Researcher: The target is a bacterial UPF0033 domain-containing protein.

Target sequence: MTTPQMDITGDVCPMTFVKVKMGLQRVPPLGTLTVRLKEEALKNVISSLKTEGHRVTNVSREEGNFLLEVTKAG

Starting antibody Fv: VH: QVQLQQSGPRLVRPSQTLSLTCAISGDSISDSLDYWSWIRQSPSRGLEWLGRTLYIFGDVNKYAVSVESRITVNPDTSRNQFTLQLNSVTPEDTALYYCARTRLKSTGGDFFDYWGQGTLVTVSS VL: QSALTQPASVSGSPGQSITISCTGTSSDVGRLNYVHWYQQHPDKAPKVLLYEVSKRPSGVSSRFSGSKSGNTASLTISGLQAEDQADYHCQSLDKNNNIVFGGGTKLTVL

Structure prediction before any mutation:
Amino acid sequence: MTTPQMDITGDVCPMTFVKVKMGLQRVPPLGTLTVRLKEEALKNVISSLKTEGHRVTNVSREEGNFLLEVTKAG
Amino acid sequence: QVQLQQSGPRLVRPSQTLSLTCAISGDSISDSLDYWSWIRQSPSRGLEWLGRTLYIFGDVNKYAVSVESRITVNPDTSRNQFTLQLNSVTPEDTALYYCARTRLKSTGGDFFDYWGQGTLVTVSS
Amino acid sequence: QSALTQPASVSGSPGQSITISCTGTSSDVGRLNYVHWYQQHPDKAPKVLLYEVSKRPSGVSSRFSGSKSGNTASLTISGLQAEDQADYHCQSLDKNNNIVFGGGTKLTVL
Repeated sequence: MTTPQMDITGDVCPMTFVKVKMGLQRVPPLGTLTVRLKEEALKNVISSLKTEGHRVTNVSREEGNFLLEVTKAG
Repeated sequence: QVQLQQSGPRLVRPSQTLSLTCAISGDSISDSLDYWSWIRQSPSRGLEWLGRTLYIFGDVNKYAVSVESRITVNPDTSRNQFTLQLNSVTPEDTALYYCARTRLKSTGGDFFDYWGQGTLVTVSS
Repeated sequence: QSALTQPASVSGSPGQSITISCTGTSSDVGRLNYVHWYQQHPDKAPKVLLYEVSKRPSGVSSRFSGSKSGNTASLTISGLQAEDQADYHCQSLDKNNNIVFGGGTKLTVL
């Protein structure tokens, strides 16, 4: 089982993307953040990250959940 | 049910861009949670994954390190297809090229369940 | 080294069982739980044979079975038949979630 830097599977919108944005504040420019989340959060979180200028570099499935890899804007 | 139909030129000169298209029927690139990959096969390197795209509010792409400086994989949601562009080709890029699907939402994950028929691309003067 | 290693060729006679190995390098590949196998007949695209070590898609004979121990996955073909003569490829992920294939194994049915 992969250990993500952040697990938001216990959260619902809008707290999901709020937590990811807060987590990114501690990440240096061009640094990475890995997030475990439920499918229903996937579209909203990805949309929010892209709107803020961050890059989503991978989406993978993990036992009913998803692992998201994010690269912070430079 | 799902069919992947490849098209594109079979001869490309060195230093030019190799461009291939994979048209999808029986599935939707914009509405499915699937990865769409390009894979090539040569006698010297066997099967080699090149890159993939997932369309979810724009594309989410990942490329093999060996080609990441030269490759682009683009989804075309309006035509339900995706493309490969490989820049600055050399004779070492001569290979049989396949497109393939991975279902992200189904159990079983990362295997390629549908493949195109293959396109032999020769890079030669 | 992140490649998957397969024997270049194996052979067997009709009715026999044969095993094709797929060995990952050290800890990078050995921790992966997702090894897949593809059968490829001449001039054809690969076709998934097994996924997630041992699961068979609909339409694949129970003569094909898979297992994994440590860094090595195995494909076993029992009751070997002439139409099993093909190339066999294993596939997994490396530590960076990049897709990697084995070098392929040519099975000859004598």

Modeller: All structures and outcomes here are computed, so each verdict reflects a predicted interface score and not a measured affinity.

Researcher: Numbering each chain sequentially, with H: for heavy, L: for light and no prefix for the target, what do R to Y at position H:52 and F to Q at position H:57 do?

Modeller: This variant scores below the starting design, which remains the current lead. Originally, H:R52 hydrogen-bonds to N58, while H:F57 rests against helix residues K43 and S47 and bonds to K50 through its backbone. The variant cannot be placed reliably on the target, so its contacts are unknown, and either mutation could be responsible.

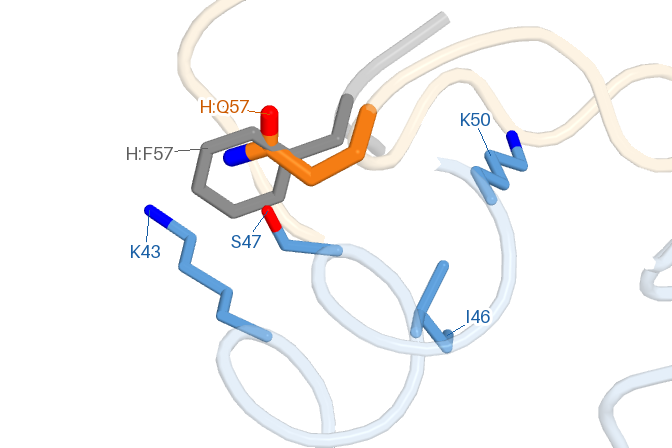
F to Q at position H:57 beside K43, I46, S47 and K50, with the old side chain gray, the new one orange and target residues blue. Here and below, any dashes link polar atoms that lie close in one sampled model; the description keeps to bonds found in a majority of the models.

Researcher: What about S to D at position H:106?

Modeller: The modelled interface improves, and this becomes the current lead. Both side chains, in CDR-H3, only graze R61, though H:G58 gains a backbone hydrogen bond to K50. A negative charge near arginine may be favorable, but the local contacts do not establish that.

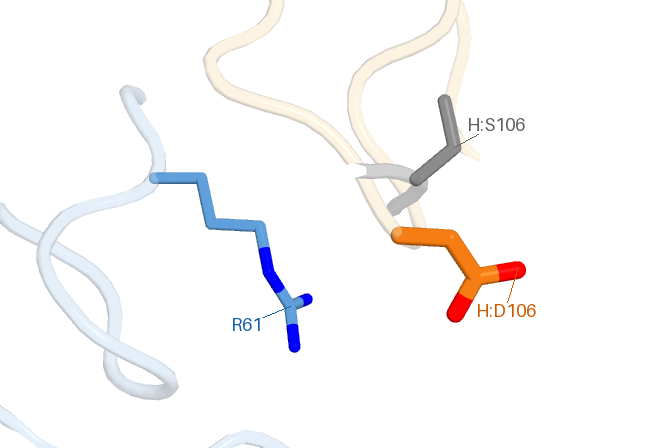
S to D at position H:106, with target R61.

Researcher: And R to H at position H:52?

Modeller: That is expected to hurt badly, so arginine stays. H:R52 hydrogen-bonds to N58, whereas the histidine variant has no dependable placement. Both ring replacements tried here fare poorly, suggesting that arginine's long, flexible reach and hydrogen-bond donors suit this site.

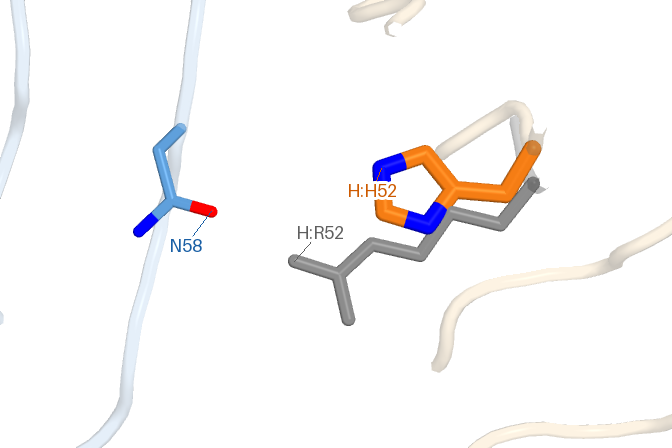
R to H at position H:52, with target N58.

Researcher: How about combining F to A at position H:57, K to T at position H:105, G to R at position H:108 and V to I at position L:29?

Modeller: The combination is superior by the score, and all four carry forward. Where glycine only brushed R61, H:R108 hydrogen-bonds to T2, lies against T2, E62 and L67, and pairs backbones with R61. Nearby, H:D106 gains a salt bridge to R61 and a backbone pairing with E63.

The small H:A57 fits against I46 and S47 and keeps its backbone bond to K50, although H:I56 and H:G58 lose theirs. H:T105 gives up lysine's salt bridge to E39, and position L:29 has no stable contact either way. The broader CDR-H3 contact plausibly outweighs the losses, but no mutation is isolated.

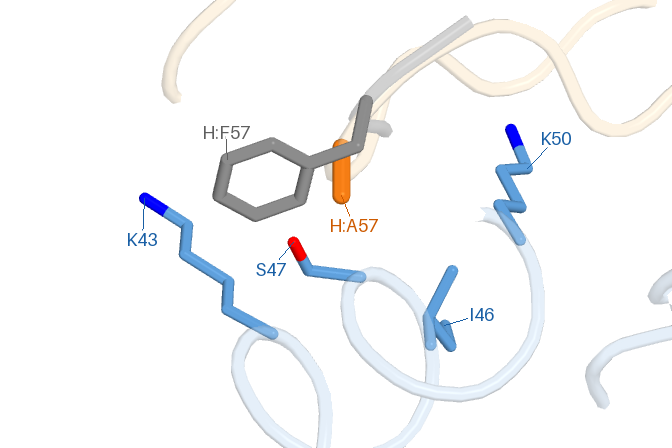
F to A at position H:57, with target K43, I46, S47 and K50.

Researcher: What follows from L to I at position H:33, Y to W at position H:35, A to F at position H:57 and R to S at position H:108?

Modeller: The variant scores far below the current lead and is dropped. In the lead, H:L33 meets E39, H:Y35 bonds to the V59 backbone, H:A57 sits against the helix, and H:R108 spans T2, E62 and L67. No trustworthy arrangement emerges for comparison. Serine is probably too short to replace arginine, but the other mutations could also contribute.

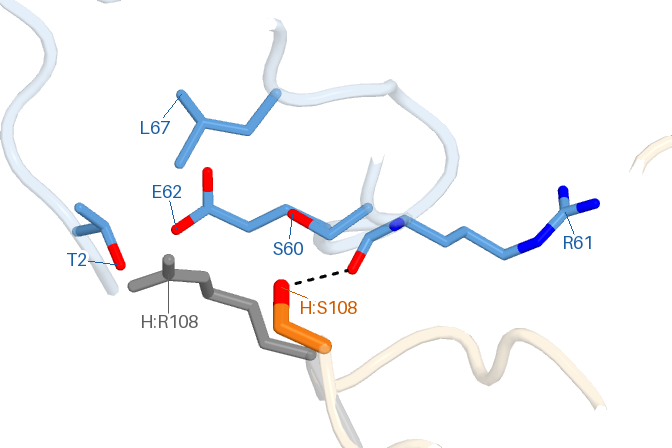
R to S at position H:108, with target T2, S60, R61, E62 and L67.

Researcher: Take G to Y at position H:58, V to N at position H:60, T to Q at position H:105 and D to T at position H:106. What happens?

Modeller: The modelled interface deteriorates sharply, and none is kept. The antibody shifts on the target. H:T106 bonds to S60 and the R61 backbone, replacing aspartate's salt bridge to R61 and bonds to E63 and G64. H:N60 meets T57 where valine covered V56, N58 and V59. H:Q105 leans on R61, and H:Y58 finds no lasting partner. New salt bridges form elsewhere, but H:R52 loses N58 and H:I56 loses L42 and K43, so the new contacts apparently cannot replace the old.

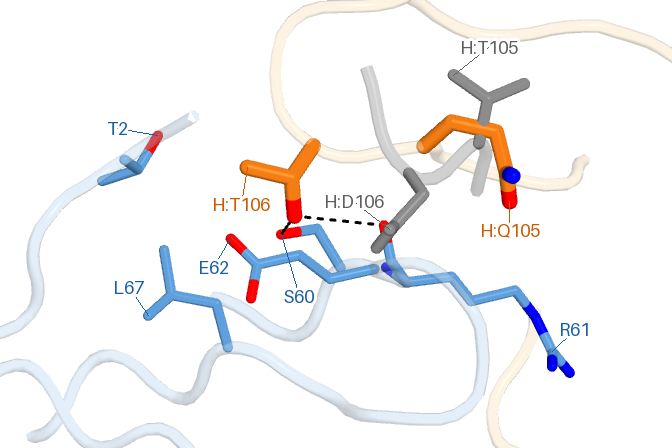
D to T at position H:106 and T to Q at position H:105 near T2, S60, R61, E62 and L67, with the old binder laid onto the new pose.

Researcher: What of Y to W at position H:35 with D to P at position H:59?

Modeller: Together they are expected to enhance affinity, and both enter the current lead. H:W35 preserves tyrosine's packing and hydrogen bond with V59, and its larger ring also covers N58. H:P59 retains the bond to K50, which uses the binder's backbone and needs no acidic side chain. H:L104 gains S60 and H:R108 gains M1, while H:V60 loses N58 and V59. Wider aromatic packing or a stiffer CDR-H2 could explain the gain.

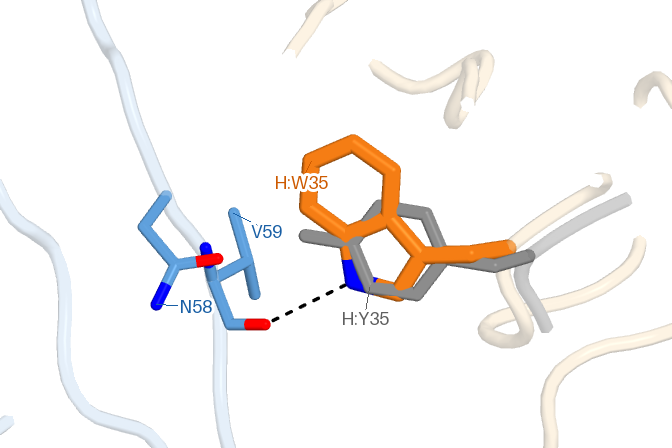
Y to W at position H:35, with target N58 and V59.

Researcher: How does L to I at position H:33 fare alone?

Modeller: It scores about level with the current lead, so leucine stays. Isoleucine keeps the contact with E39 and adds L42 and F66, so touching more residues does not necessarily improve the prediction.

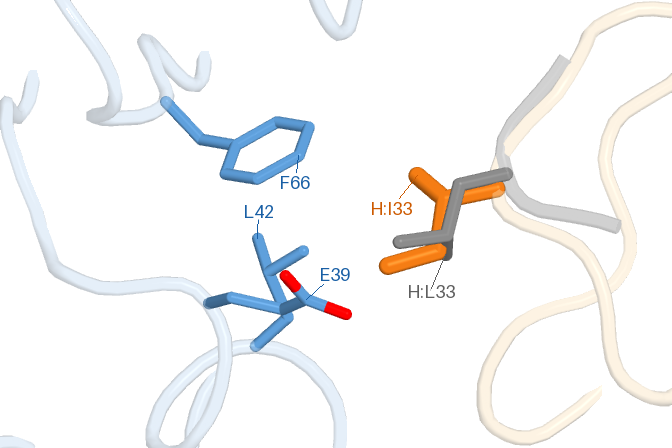
L to I at position H:33, with target E39, L42 and F66.

Researcher: And N to H at position L:97?

Modeller: The score is essentially unchanged, and the mutation is not adopted. Neither side chain at this CDR-L3 position contacts the target consistently. H:R108 loses its contact with M1 at no evident cost.

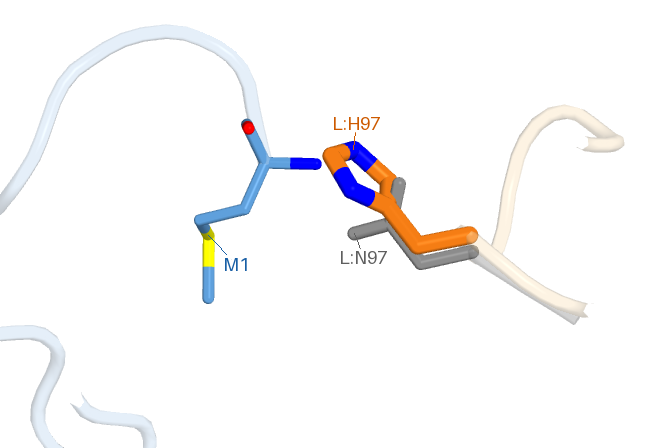
N to H at position L:97, with target M1.

Researcher: What about L to N at position H:104 with D to E at position H:106?

Modeller: The pair is expected to reduce affinity greatly, so the current lead stands. H:L104 lay against S60 and R61, whereas asparagine hydrogen-bonds to the V59 backbone, and H:W35 loses its own bond there. H:E106 still bonds to E63 and G64 but lacks the R61 salt bridge and the backbone pairing with E63. Asparagine may compete with tryptophan, or glutamate's extra length may disturb the loop; the effects cannot be separated.

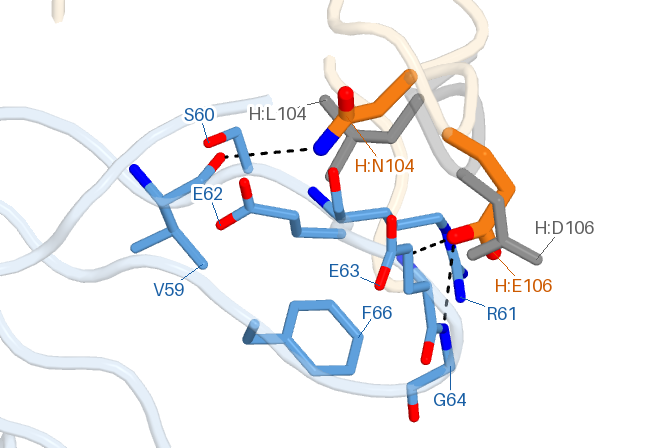
D to E at position H:106 and L to N at position H:104, with target V59 through G64 and F66.

Researcher: Suppose L to M at position H:104 accompanies N to H at position L:97?

Modeller: That variant scores above the current lead and replaces it. H:M104 lies along V59 and S60, where leucine met S60 and R61, and L:H97 just brushes N58 and S60. H:D106 also gains packing against R61. Since histidine alone made little difference, methionine is the likelier contributor, perhaps because its flexible, unbranched chain follows the strand more closely. A joint effect remains possible.

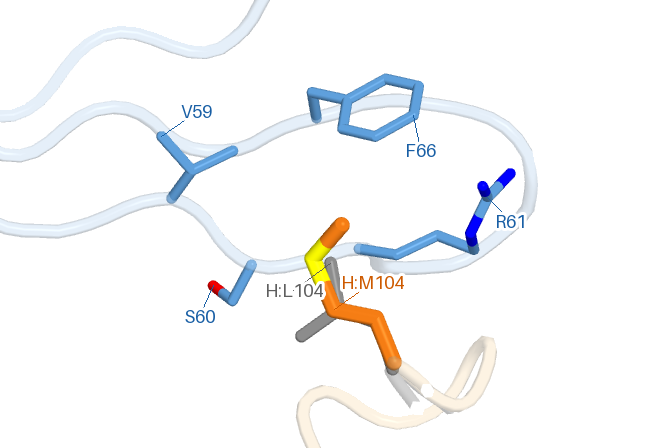
L to M at position H:104, with target V59, S60, R61 and F66.

Researcher: What does D to V at position H:106 do?

Modeller: It is inferior by the score, so aspartate is retained. H:D106 sits against R61 and E63 and hydrogen-bonds to the backbone of E63 and G64. Valine only skims R61, E62 and E63, and H:R108 loses L67. This target loop appears to favor a short hydrogen-bond acceptor, a role valine's hydrocarbon side chain cannot fill.

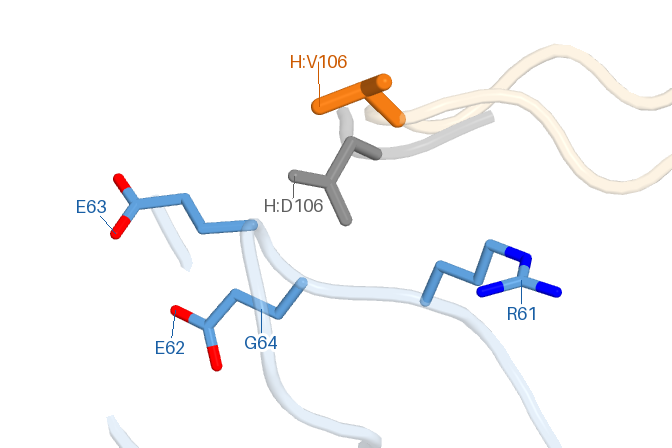
D to V at position H:106, with target R61, E62, E63 and G64.

Researcher: How about A to V at position H:57, M to L at position H:104, T to S at position H:105 and R to S at position H:108?

Modeller: These are expected to hurt substantially, and none carries forward. H:V57 keeps alanine's contacts, H:S105 remains marginal, and H:L104 trades V59 and S60 for F66 and a backbone bond to R61. H:S108 loses arginine's contacts with T2 and L67, its E62 salt bridge and its backbone pairing with R61, while H:D106 stops pairing backbones with E63. A loosened CDR-H3 is a plausible cause, though no single mutation can be blamed.

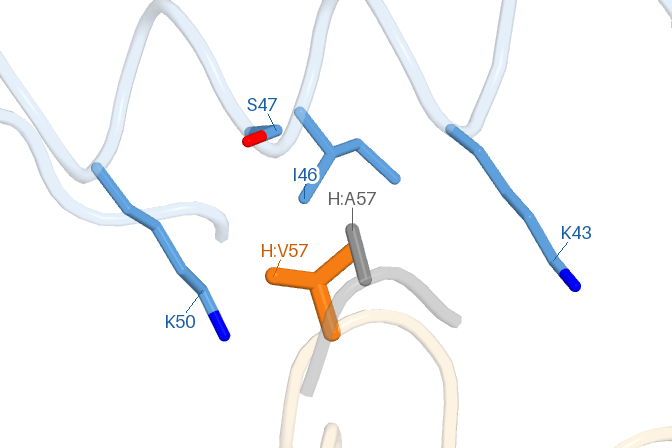
A to V at position H:57, with target K43, I46, S47 and K50.

Researcher: And L to D at position H:54?

Modeller: It scores far below the current lead, so leucine stays. H:L54 rests on V59, while the aspartate variant yields no reliable complex. Pressing a charge against valine would probably cost hydration without supplying a polar partner.

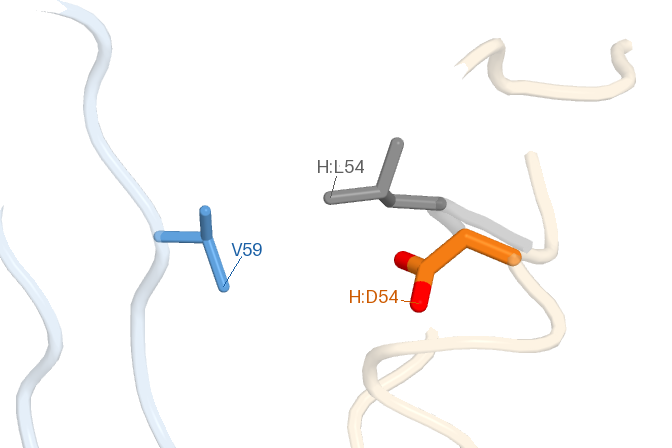
L to D at position H:54, with target V59.

Researcher: What comes of W to N at position H:35 with R to Y at position H:108?

Modeller: The modelled interface deteriorates severely, and both are discarded. H:N35 has no stable contact where tryptophan covered N58 and V59, and H:M104 also loses V59. H:Y108 touches M1 and S60 but reproduces neither arginine's hydrogen bonds nor its E62 salt bridge. Either loss could account for the decline.

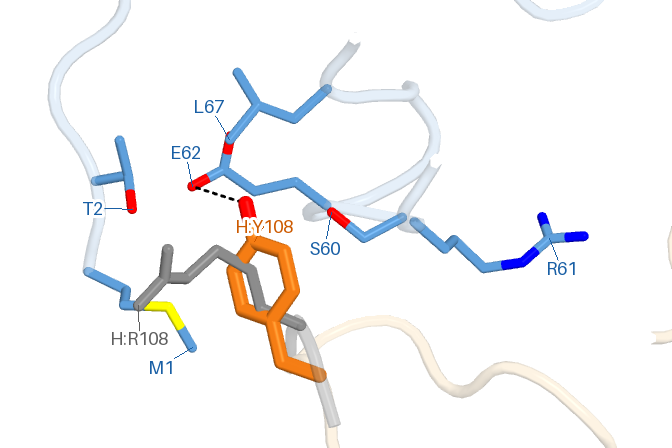
R to Y at position H:108, with target M1, T2, S60, R61, E62 and L67.

Researcher: Which design is best overall?

Modeller: The variant that introduces H:M104 with L:H97, which also carries H:W35, H:A57, H:P59, H:T105, H:D106, H:R108 and L:I29. It scores far above the start, and its interface is predicted with confidence.

Final sequence: VH: QVQLQQSGPRLVRPSQTLSLTCAISGDSISDSLDWWSWIRQSPSRGLEWLGRTLYIAGPVNKYAVSVESRITVNPDTSRNQFTLQLNSVTPEDTALYYCARTRMTDTRGDFFDYWGQGTLVTVSS VL: QSALTQPASVSGSPGQSITISCTGTSSDIGRLNYVHWYQQHPDKAPKVLLYEVSKRPSGVSSRFSGSKSGNTASLTISGLQAEDQADYHCQSLDKNHNIVFGGGTKLTVL

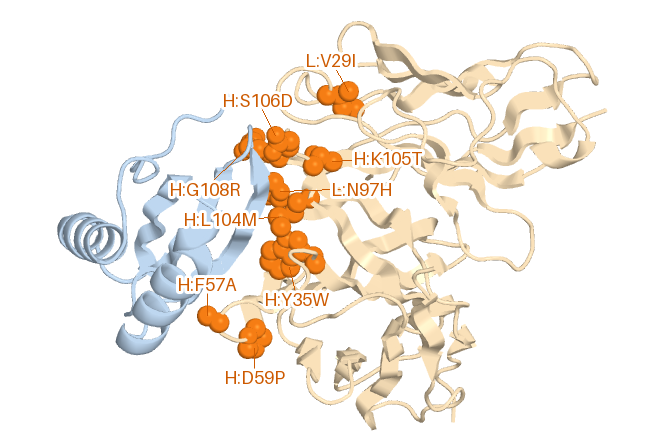
The final complex, with the target pale blue, the binder pale orange and side chains that differ from the start as orange spheres.

Researcher: What does this target want from a binder?

Modeller: The predictions favor covering the strand around V59 with large, mostly nonpolar side chains: an aromatic hydrogen-bond donor at H:35, leucine at H:54 and methionine at H:104, with H:R52 reaching N58. Along R61 to G64, they favor a short acid at H:106 and a long, positive arginine at H:108, both also pairing backbones with the target. On the helix, H:I56 and H:A57 supply nonpolar packing, while the binder's backbone engages K50. The preferences at H:35, H:57, H:104 and H:108 are less certain because they come from combined mutations.

The predictions disfavor a negative charge at H:54, histidine at H:52 and valine at H:106, as well as combinations that remove H:R108 or put asparagine at H:35 or H:104. Above all, they favor preserving the packing around V59 together with the hydrogen bonds that hold CDR-H3 along the target's backbone.